The target was the guanylate cyclase domain of adenylate cyclase from Lachancea kluyveri.

Target sequence: AIVFTDIKNSTFLWELFPDAMRAAIKTHNDIMRRQLRIYGGYEVKTEGDAFMVAFPTPTSALVWCLSVQLKLLEAEWPEEITSIQDGCLITDNSGTKVYLGLSVRMGVHWGCPVPEIDLVTQRMDYLGPVVNKAARVS

Starting nanobody, numbered sequentially like the target: QVQLQESGGGLVQPGSSLRLSCAASGFTSDDYEDHWVRQAPGKGPEWVSSIDSITGIINYATSVKGRFSISRDNPSKTLYLQMNSLRPEDSAVYYCARVDHFIDGGYFRDMYYRGQGTQVTVSS

Predicted structure:
């Protein structure tokens, strides 16, 4: 399974809050990569804040997506980032207010990756015909 | 050709009101957010308010909540910012901005646009 991720409004946020985004991207990338190691995912490609990752099963991909979303909610974010989300506060199971940070969009694709690409390492771009069952986790 | 054009700025006394307008033209997307952003001299940009085109959800920065009101008139394609109880710290160039959201070839895409800005000066 292939998962694409993207930070909603990232260009806009970079223009408004470059220092805050620098910190927020570090938090985001640390969460993404730590959860990849926990759930056995492979980082195929990363372009700035957009991740392309691969999992051996659709189930592991979905668990990773859910785990990342939960960790993003638990993380601390710069005030500039949370202030844009102020009208979308949520409450955790204990009734504590949780300020939303970066909004990460996720698309999950099923199928076989193309085995041959112009690669120098063990990392491959997964391109070609893919049987898509489009699922987006917001 | 897309365009955002702000108007309505000026010099006012503290406690006064102003209404800013932003005329949008050439846009074809129905899924977007409109924003007001301001920038004072020597400072970085400060996000002020937003309104979502689909959900209608409105958000305000803490510094303006209760004093400023964002609205949109869809027939005229005009975004407004009603600014009440103006303070000297509200002095800035005010920009309207739009972020269009769409999916292209299975990928999430955002297109960001910003107007030229209108000056608001609050001084006694």
């Amino acid at each position: 399974a292939i998962v694409f991720t993207d930070i909603k409004n990232s260009t806009f946020l970079w223009e408004l809050f470059p220092d805050a985004m620098r910190a927020a991207i570090k938090t985001h990338n640390d969460i993404m990569r730590r959860q990849l190691r926990i759930y056995g995912g492979y980082e195929v490609k990363t372009e700035g804040d957009a991740f392309m990752v691969a999992f051996p099963t659709p189930t592991s991909a979905l668990v990773w997506c859910l785990s990342v979303q939960l960790k993003l909610l638990e993380a601390e974010w710069p005030e500039e980032i949370t202030s844009i989300q102020d009208g979308c506060l949520i409450t955790d199971n204990s009734g504590t207010k949780v300020y939303l940070g970066l909004s990460v969009r996720m698309g999950v694709h099923w199928g076989c990756p193309v085995p041959e690409i112009d690669l120098v390492t063990q990392r491959m771009d997964y391109l070609g015909p893919v049987v898509n069952k489009a699922a987006r986790v917001s | 050709q897309v365009q955002l054009q702000e108007s309505g700025g000026g010099l006012v006394q503290p406690g006064s009101s102003l209404r800013l307008s932003c005329a949008a033209s050439g846009f074809t997307s129905d899924d977007y957010e409109d924003h007001w952003v301001r920038q004072a001299p020597g400072k970085g940009p400060e996000w002020v308010s937003s309104i979502d085109s689909i959900t209608g959800i409105i958000n305000y920065a803490t510094s303006v909540k209760g004093r400023f009101s964002i609205s949109r008139d869809n027939p005229s394609k005009t975004l407004y910012l009603q600014m009440n109880s103006l303070r000297p710290e509200d002095s800035a160039v005010y920009y309207c901005a739009r972020v269009d959201h769409f999916i292209d070839g299975g990928y999430f895409r955002d297109m960001y646009y910003r107007g030229q800005g209108t000056q608001v000066t609050v001084s006694s």

Every structure and outcome described here reflects a computed view of the interface, and none was measured in the laboratory.

In the first step, a binder carrying F108→R in CDR3 was predicted to engage the target less well. The phenylalanine had rested against target D6, R105 and M106, whereas the arginine variant could not be placed reliably. Exchanging an aromatic ring for a positive charge beside target R105 plausibly cost packing and added repulsion.

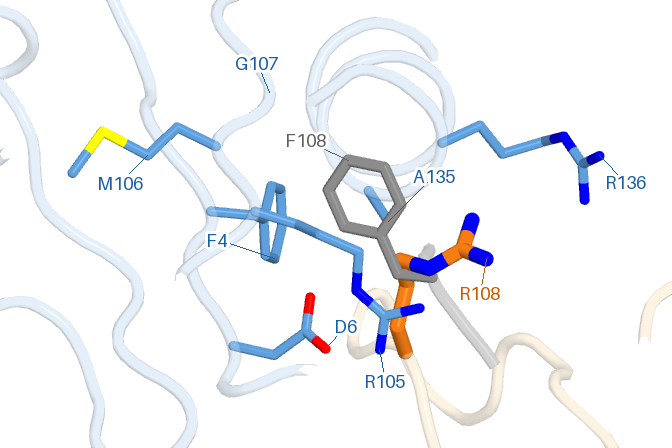
F108→R near target D6, R105 and M106, with the old side chain in gray, the new one in orange and target residues in blue. The close-ups each come from a single predicted structure, whose polar contacts are dashed; only those that persist from model to model count as bonds in the text.

The CDR3 replacement H101→E was predicted to be detrimental to binding. Histidine had lain against target K8, and with glutamate no dependable complex emerged. An acid might seem a natural partner for lysine, but that pairing evidently did not suffice here.

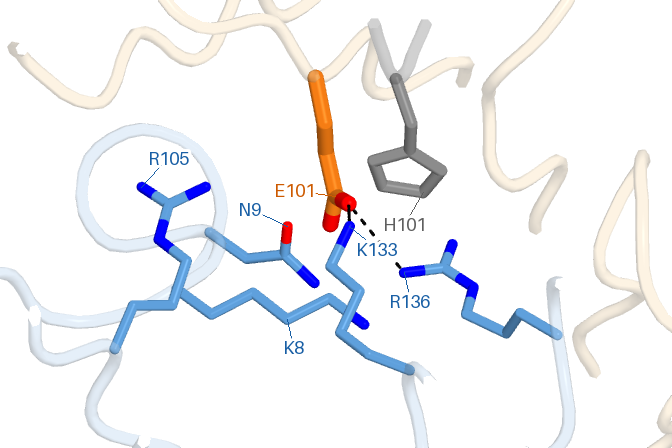
H101→E near target K8, N9 and R105.

For H101→N, the computed result was parity with the parent, the best design so far, which was retained. Asparagine kept the contact with target K8 and hydrogen-bonded to target N9. As the pose shifted, binder W47 reached target F17, but binder E33 lost its salt bridge to target K8; these and other exchanges may have cancelled out.

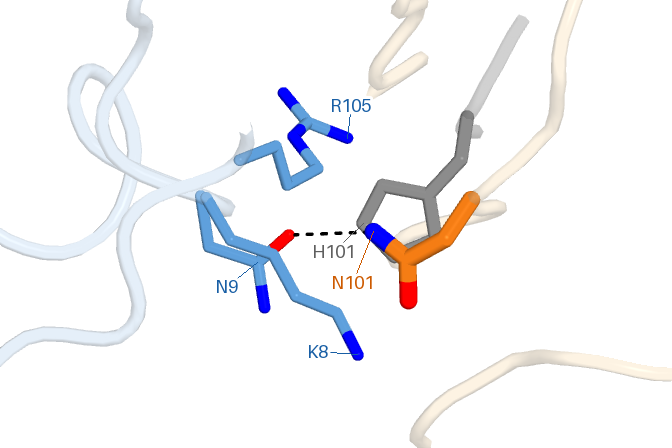
H101→N beside target K8, N9 and R105.

Upon D110→Y in CDR3, the modelled complex formed less readily. Although close to the like-charged target D6, the aspartate had made a salt bridge with target R105 and a hydrogen bond to the backbone of target N9. The variant had no convincing pose, suggesting that these polar links outweighed any repulsion.

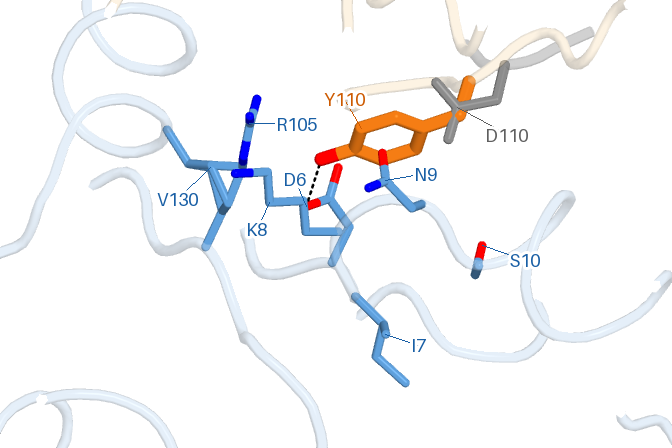
D110→Y among target D6, N9 and R105.

With F108→W, engagement was expected to be slightly impaired. Tryptophan preserved the aromatic character used against target D6, R105 and M106, yet its placement was uncertain. The larger ring may have fitted that surface less comfortably.

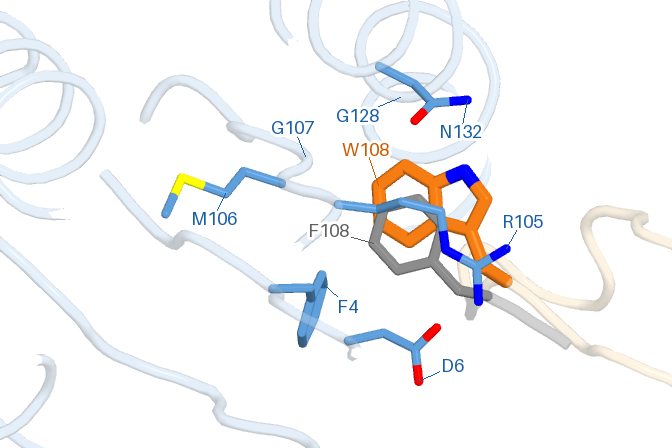
F108→W near target D6, R105 and M106, with the old binder laid onto the new pose.

Applied to CDR3, Y112→K was predicted to harm binding. Tyrosine had leaned on target F12 and E15 and hydrogen-bonded to the latter. Lysine gave no reliable arrangement, and its potential attraction to target E15 probably could not replace the ring's packing.

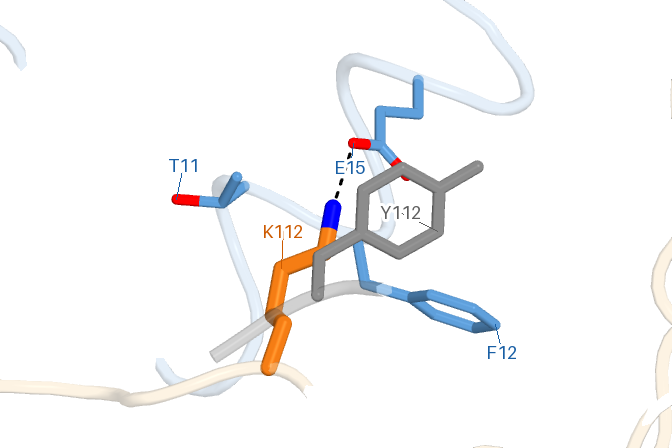
Y112→K beside target T11, F12 and E15.

For R109→H, predicted binding showed a slight gain, and the variant became the parent. Both side chains at this CDR3 position only grazed target R105, although the pose moved. Removing a positive charge near that arginine may have helped, but the contacts gave no clear explanation.

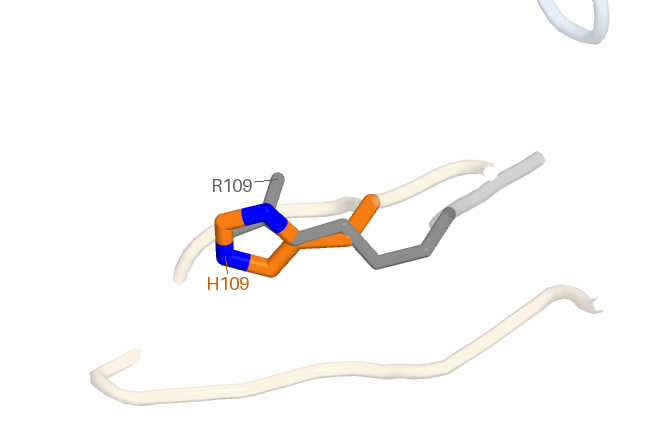
R109→H, with no target residue close enough to be drawn.

When H101→N was made in this new parent, the modelled complex formed as readily, and the replacement was not kept. Packing against target K8 gave way to a hydrogen bond with target N9. In the shifted pose, binder D31, E33 and D52 formed salt bridges with target R136, while binder V37 left target F12. The added charge pairs thus brought no net advantage.

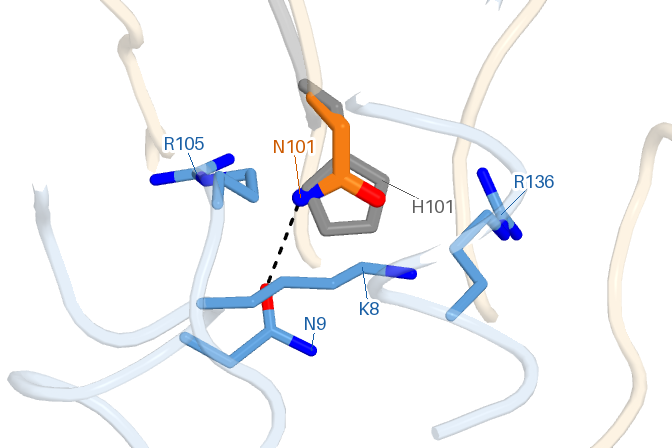
H101→N near target K8, N9 and R136, with the old binder superimposed on the new pose.

With D31→N in CDR1, engagement was expected to be preserved, and the parent stood. Neither residue touched the target consistently, which may explain why the charge was dispensable. Changes elsewhere, including contacts from binder I103 and F108 to target R136, made no evident difference.

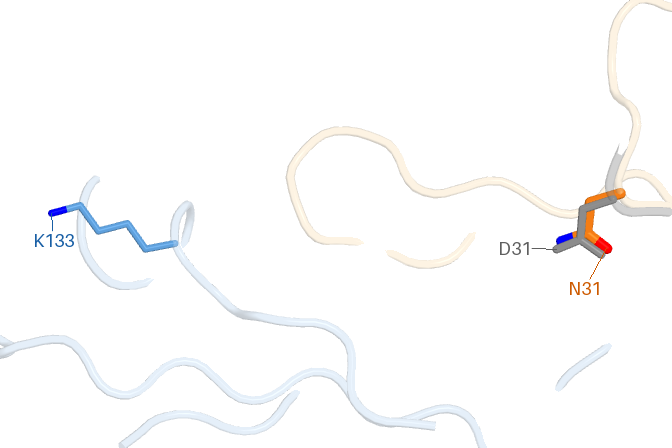
D31→N shown with target K133.

The CDR3 replacement I103→T was predicted to be neutral for binding and was set aside. Isoleucine had lacked a stable partner, whereas threonine lay against target R136 and hydrogen-bonded to it; binder F108 also reached that arginine. The new bond may merely have replaced one to water.

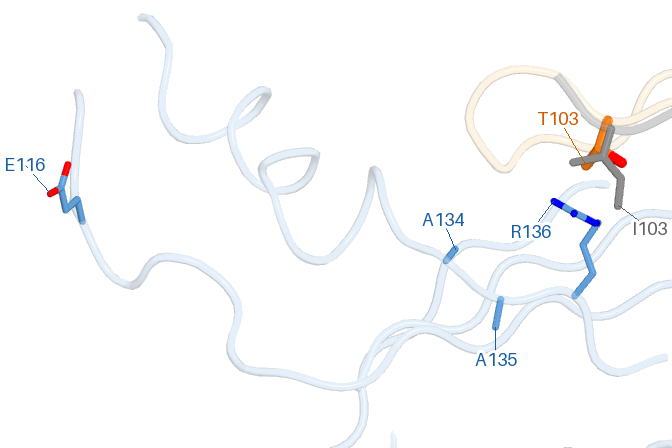
I103→T near target A134, A135 and R136.

For F108→Y, computed binding showed a loss relative to the parent. The packing against target D6, R105 and M106 gave way to an uncertain pose. Since tyrosine adds only a hydroxyl, the site seemed poorly able to accommodate extra size or polarity at the ring's tip.

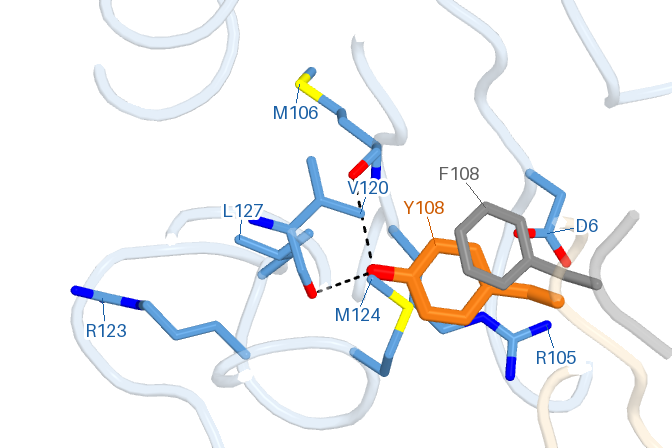
F108→Y beside target D6, R105 and M106.

Upon V99→I in CDR3, the modelled complex formed more readily, and the replacement was carried forward. Valine had touched target F12, and isoleucine reached target N9 as well. The pose shifted, so that binder Y112 left target E15 and hydrogen-bonded to the backbone of target N9 and S10, while binder V37 lost target L16. The extra carbon probably filled space beside the target's aromatic ring, though the rearrangement may also have contributed.

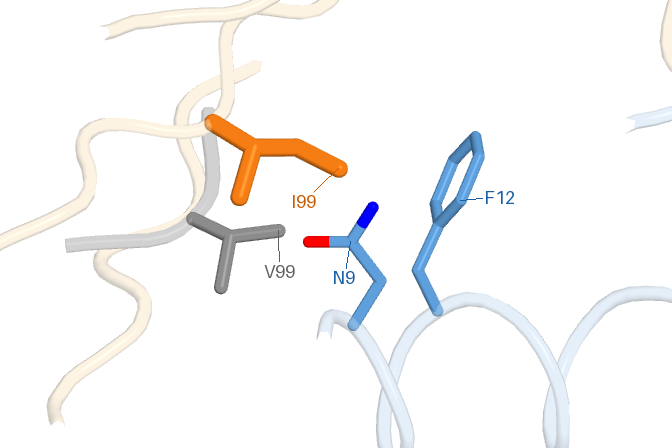
V99→I beside target N9 and F12.

A binder taking on D34→E in CDR1 was expected to engage the target equally well, and the parent was retained. Neither acid made a lasting target contact. Binder Y112 regained its hydrogen bond to target E15 and gave up those to the backbone of target N9 and S10, suggesting that its two arrangements were of similar value.

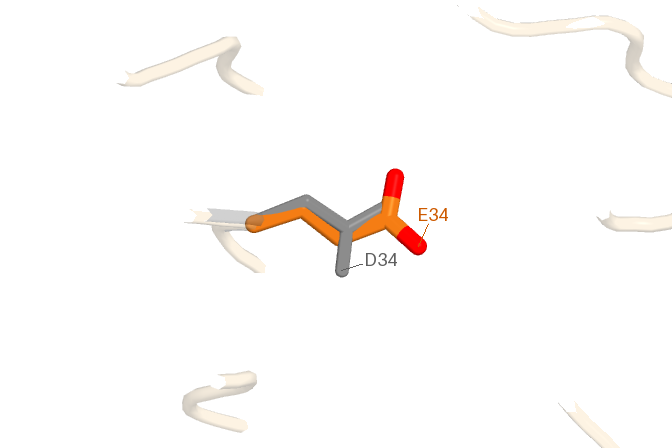
D34→E, with the old binder laid onto the new pose and no target residue near enough to draw.

Applied to CDR2, T55→E was predicted to benefit binding, and this variant became the parent. Neither threonine nor glutamate contacted the target steadily. Elsewhere, binder V37 recovered target L16, and binder Y112 lost its bonds to the backbone of target N9 and S10. Longer-range attraction to target R136 was conceivable, but the contacts did not explain the gain.

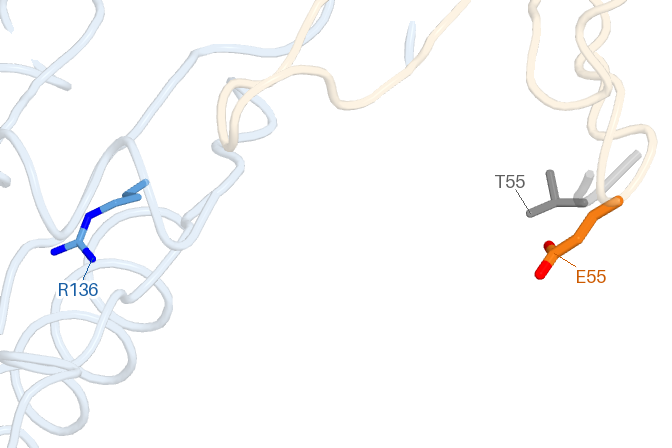
T55→E shown with target R136.

For Y107→R in CDR3, predicted binding was on a par with the parent, which was kept. Arginine lay against target F4 as tyrosine had, perhaps using its long aliphatic stem. Binder E33 and D52 approached the like-charged target D86, and binder W47 lost target F12, among other changes that carried no apparent net cost.

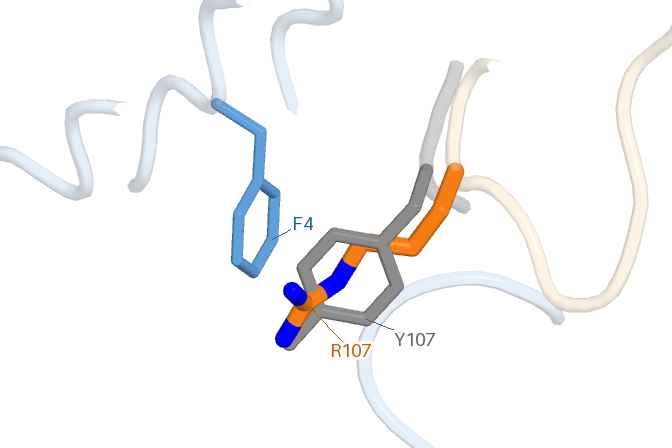
Y107→R beside target F4, with the old binder superimposed on the new pose.

Upon Y107→F, the modelled complex formed as readily as before, and the replacement was not adopted. The ring still met target F4, so the hydroxyl appeared unnecessary. New contacts from binder D31 and D52 to target V137 may have been offset by losses at target L16 and T11.

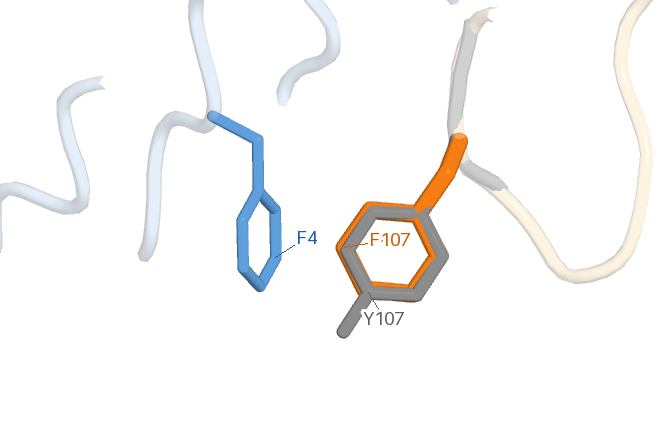
Y107→F beside target F4, with the old binder laid onto the new pose.

With D110→Y made in the current parent, engagement was predicted to be greatly impaired. Aspartate had still linked target R105 and the backbone of target N9, and tyrosine again left no trustworthy pose. The improvements elsewhere had apparently not made this anchor dispensable.

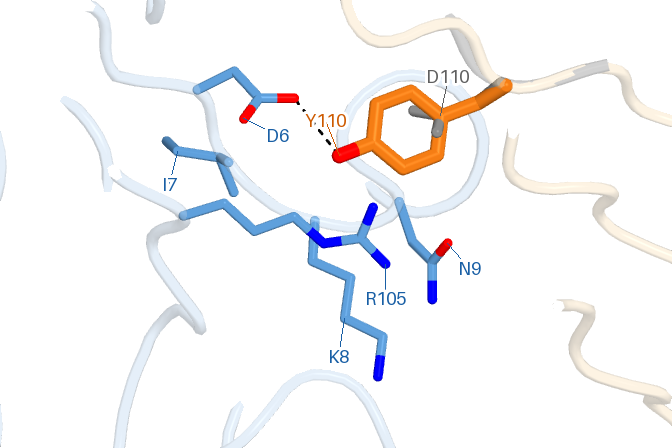
D110→Y near target D6, K8, N9 and R105.

The best design overall carried T55→E/V99→I/R109→H. It was predicted to bind far better than the starting nanobody, although confidence in its interface was moderate.

Final sequence: QVQLQESGGGLVQPGSSLRLSCAASGFTSDDYEDHWVRQAPGKGPEWVSSIDSIEGIINYATSVKGRFSISRDNPSKTLYLQMNSLRPEDSAVYYCARIDHFIDGGYFHDMYYRGQGTQVTVSS

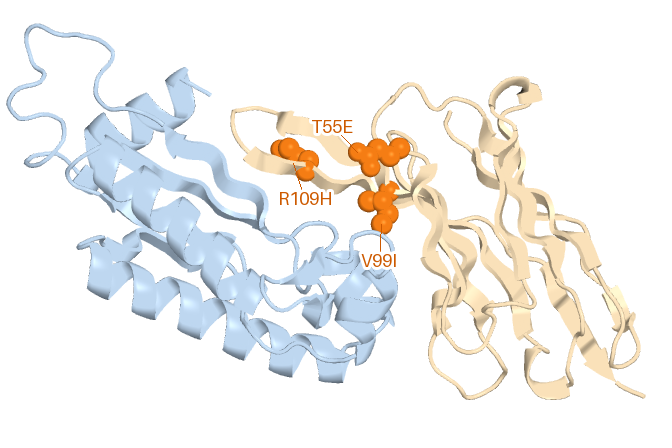
The whole final complex, with the target in pale blue, the binder in pale orange and the side chains of T55→E/V99→I/R109→H as orange spheres.

Taken together, the predictions favored a binder that covered target F12 and L16 with largely hydrophobic and aromatic side chains. Binder H35, framework V37, P45 and W47, and CDR3 I99 and Y112 supplied this surface, with isoleucine preferred to valine at 99. Near target R105, they favored aspartate at binder 110 for its salt bridge and backbone hydrogen bond, and phenylalanine at 108 for packing. Further polar links, never tested by replacement, joined binder E33 to target K8 and N9, binder K65 to target D86, and binder N59 to the backbone around target G87.

Away from close contact, the predictions preferred glutamate at binder 55 and, slightly, histidine at 109. Binder 107 accepted tyrosine, phenylalanine or arginine against target F4, and binder 101 accepted histidine or asparagine, while added polar contacts to target R136 brought no net gain. The changes to avoid in the binder were glutamate at 101, lysine at 112, a larger or more polar residue at 108 and, above all, tyrosine in place of D110.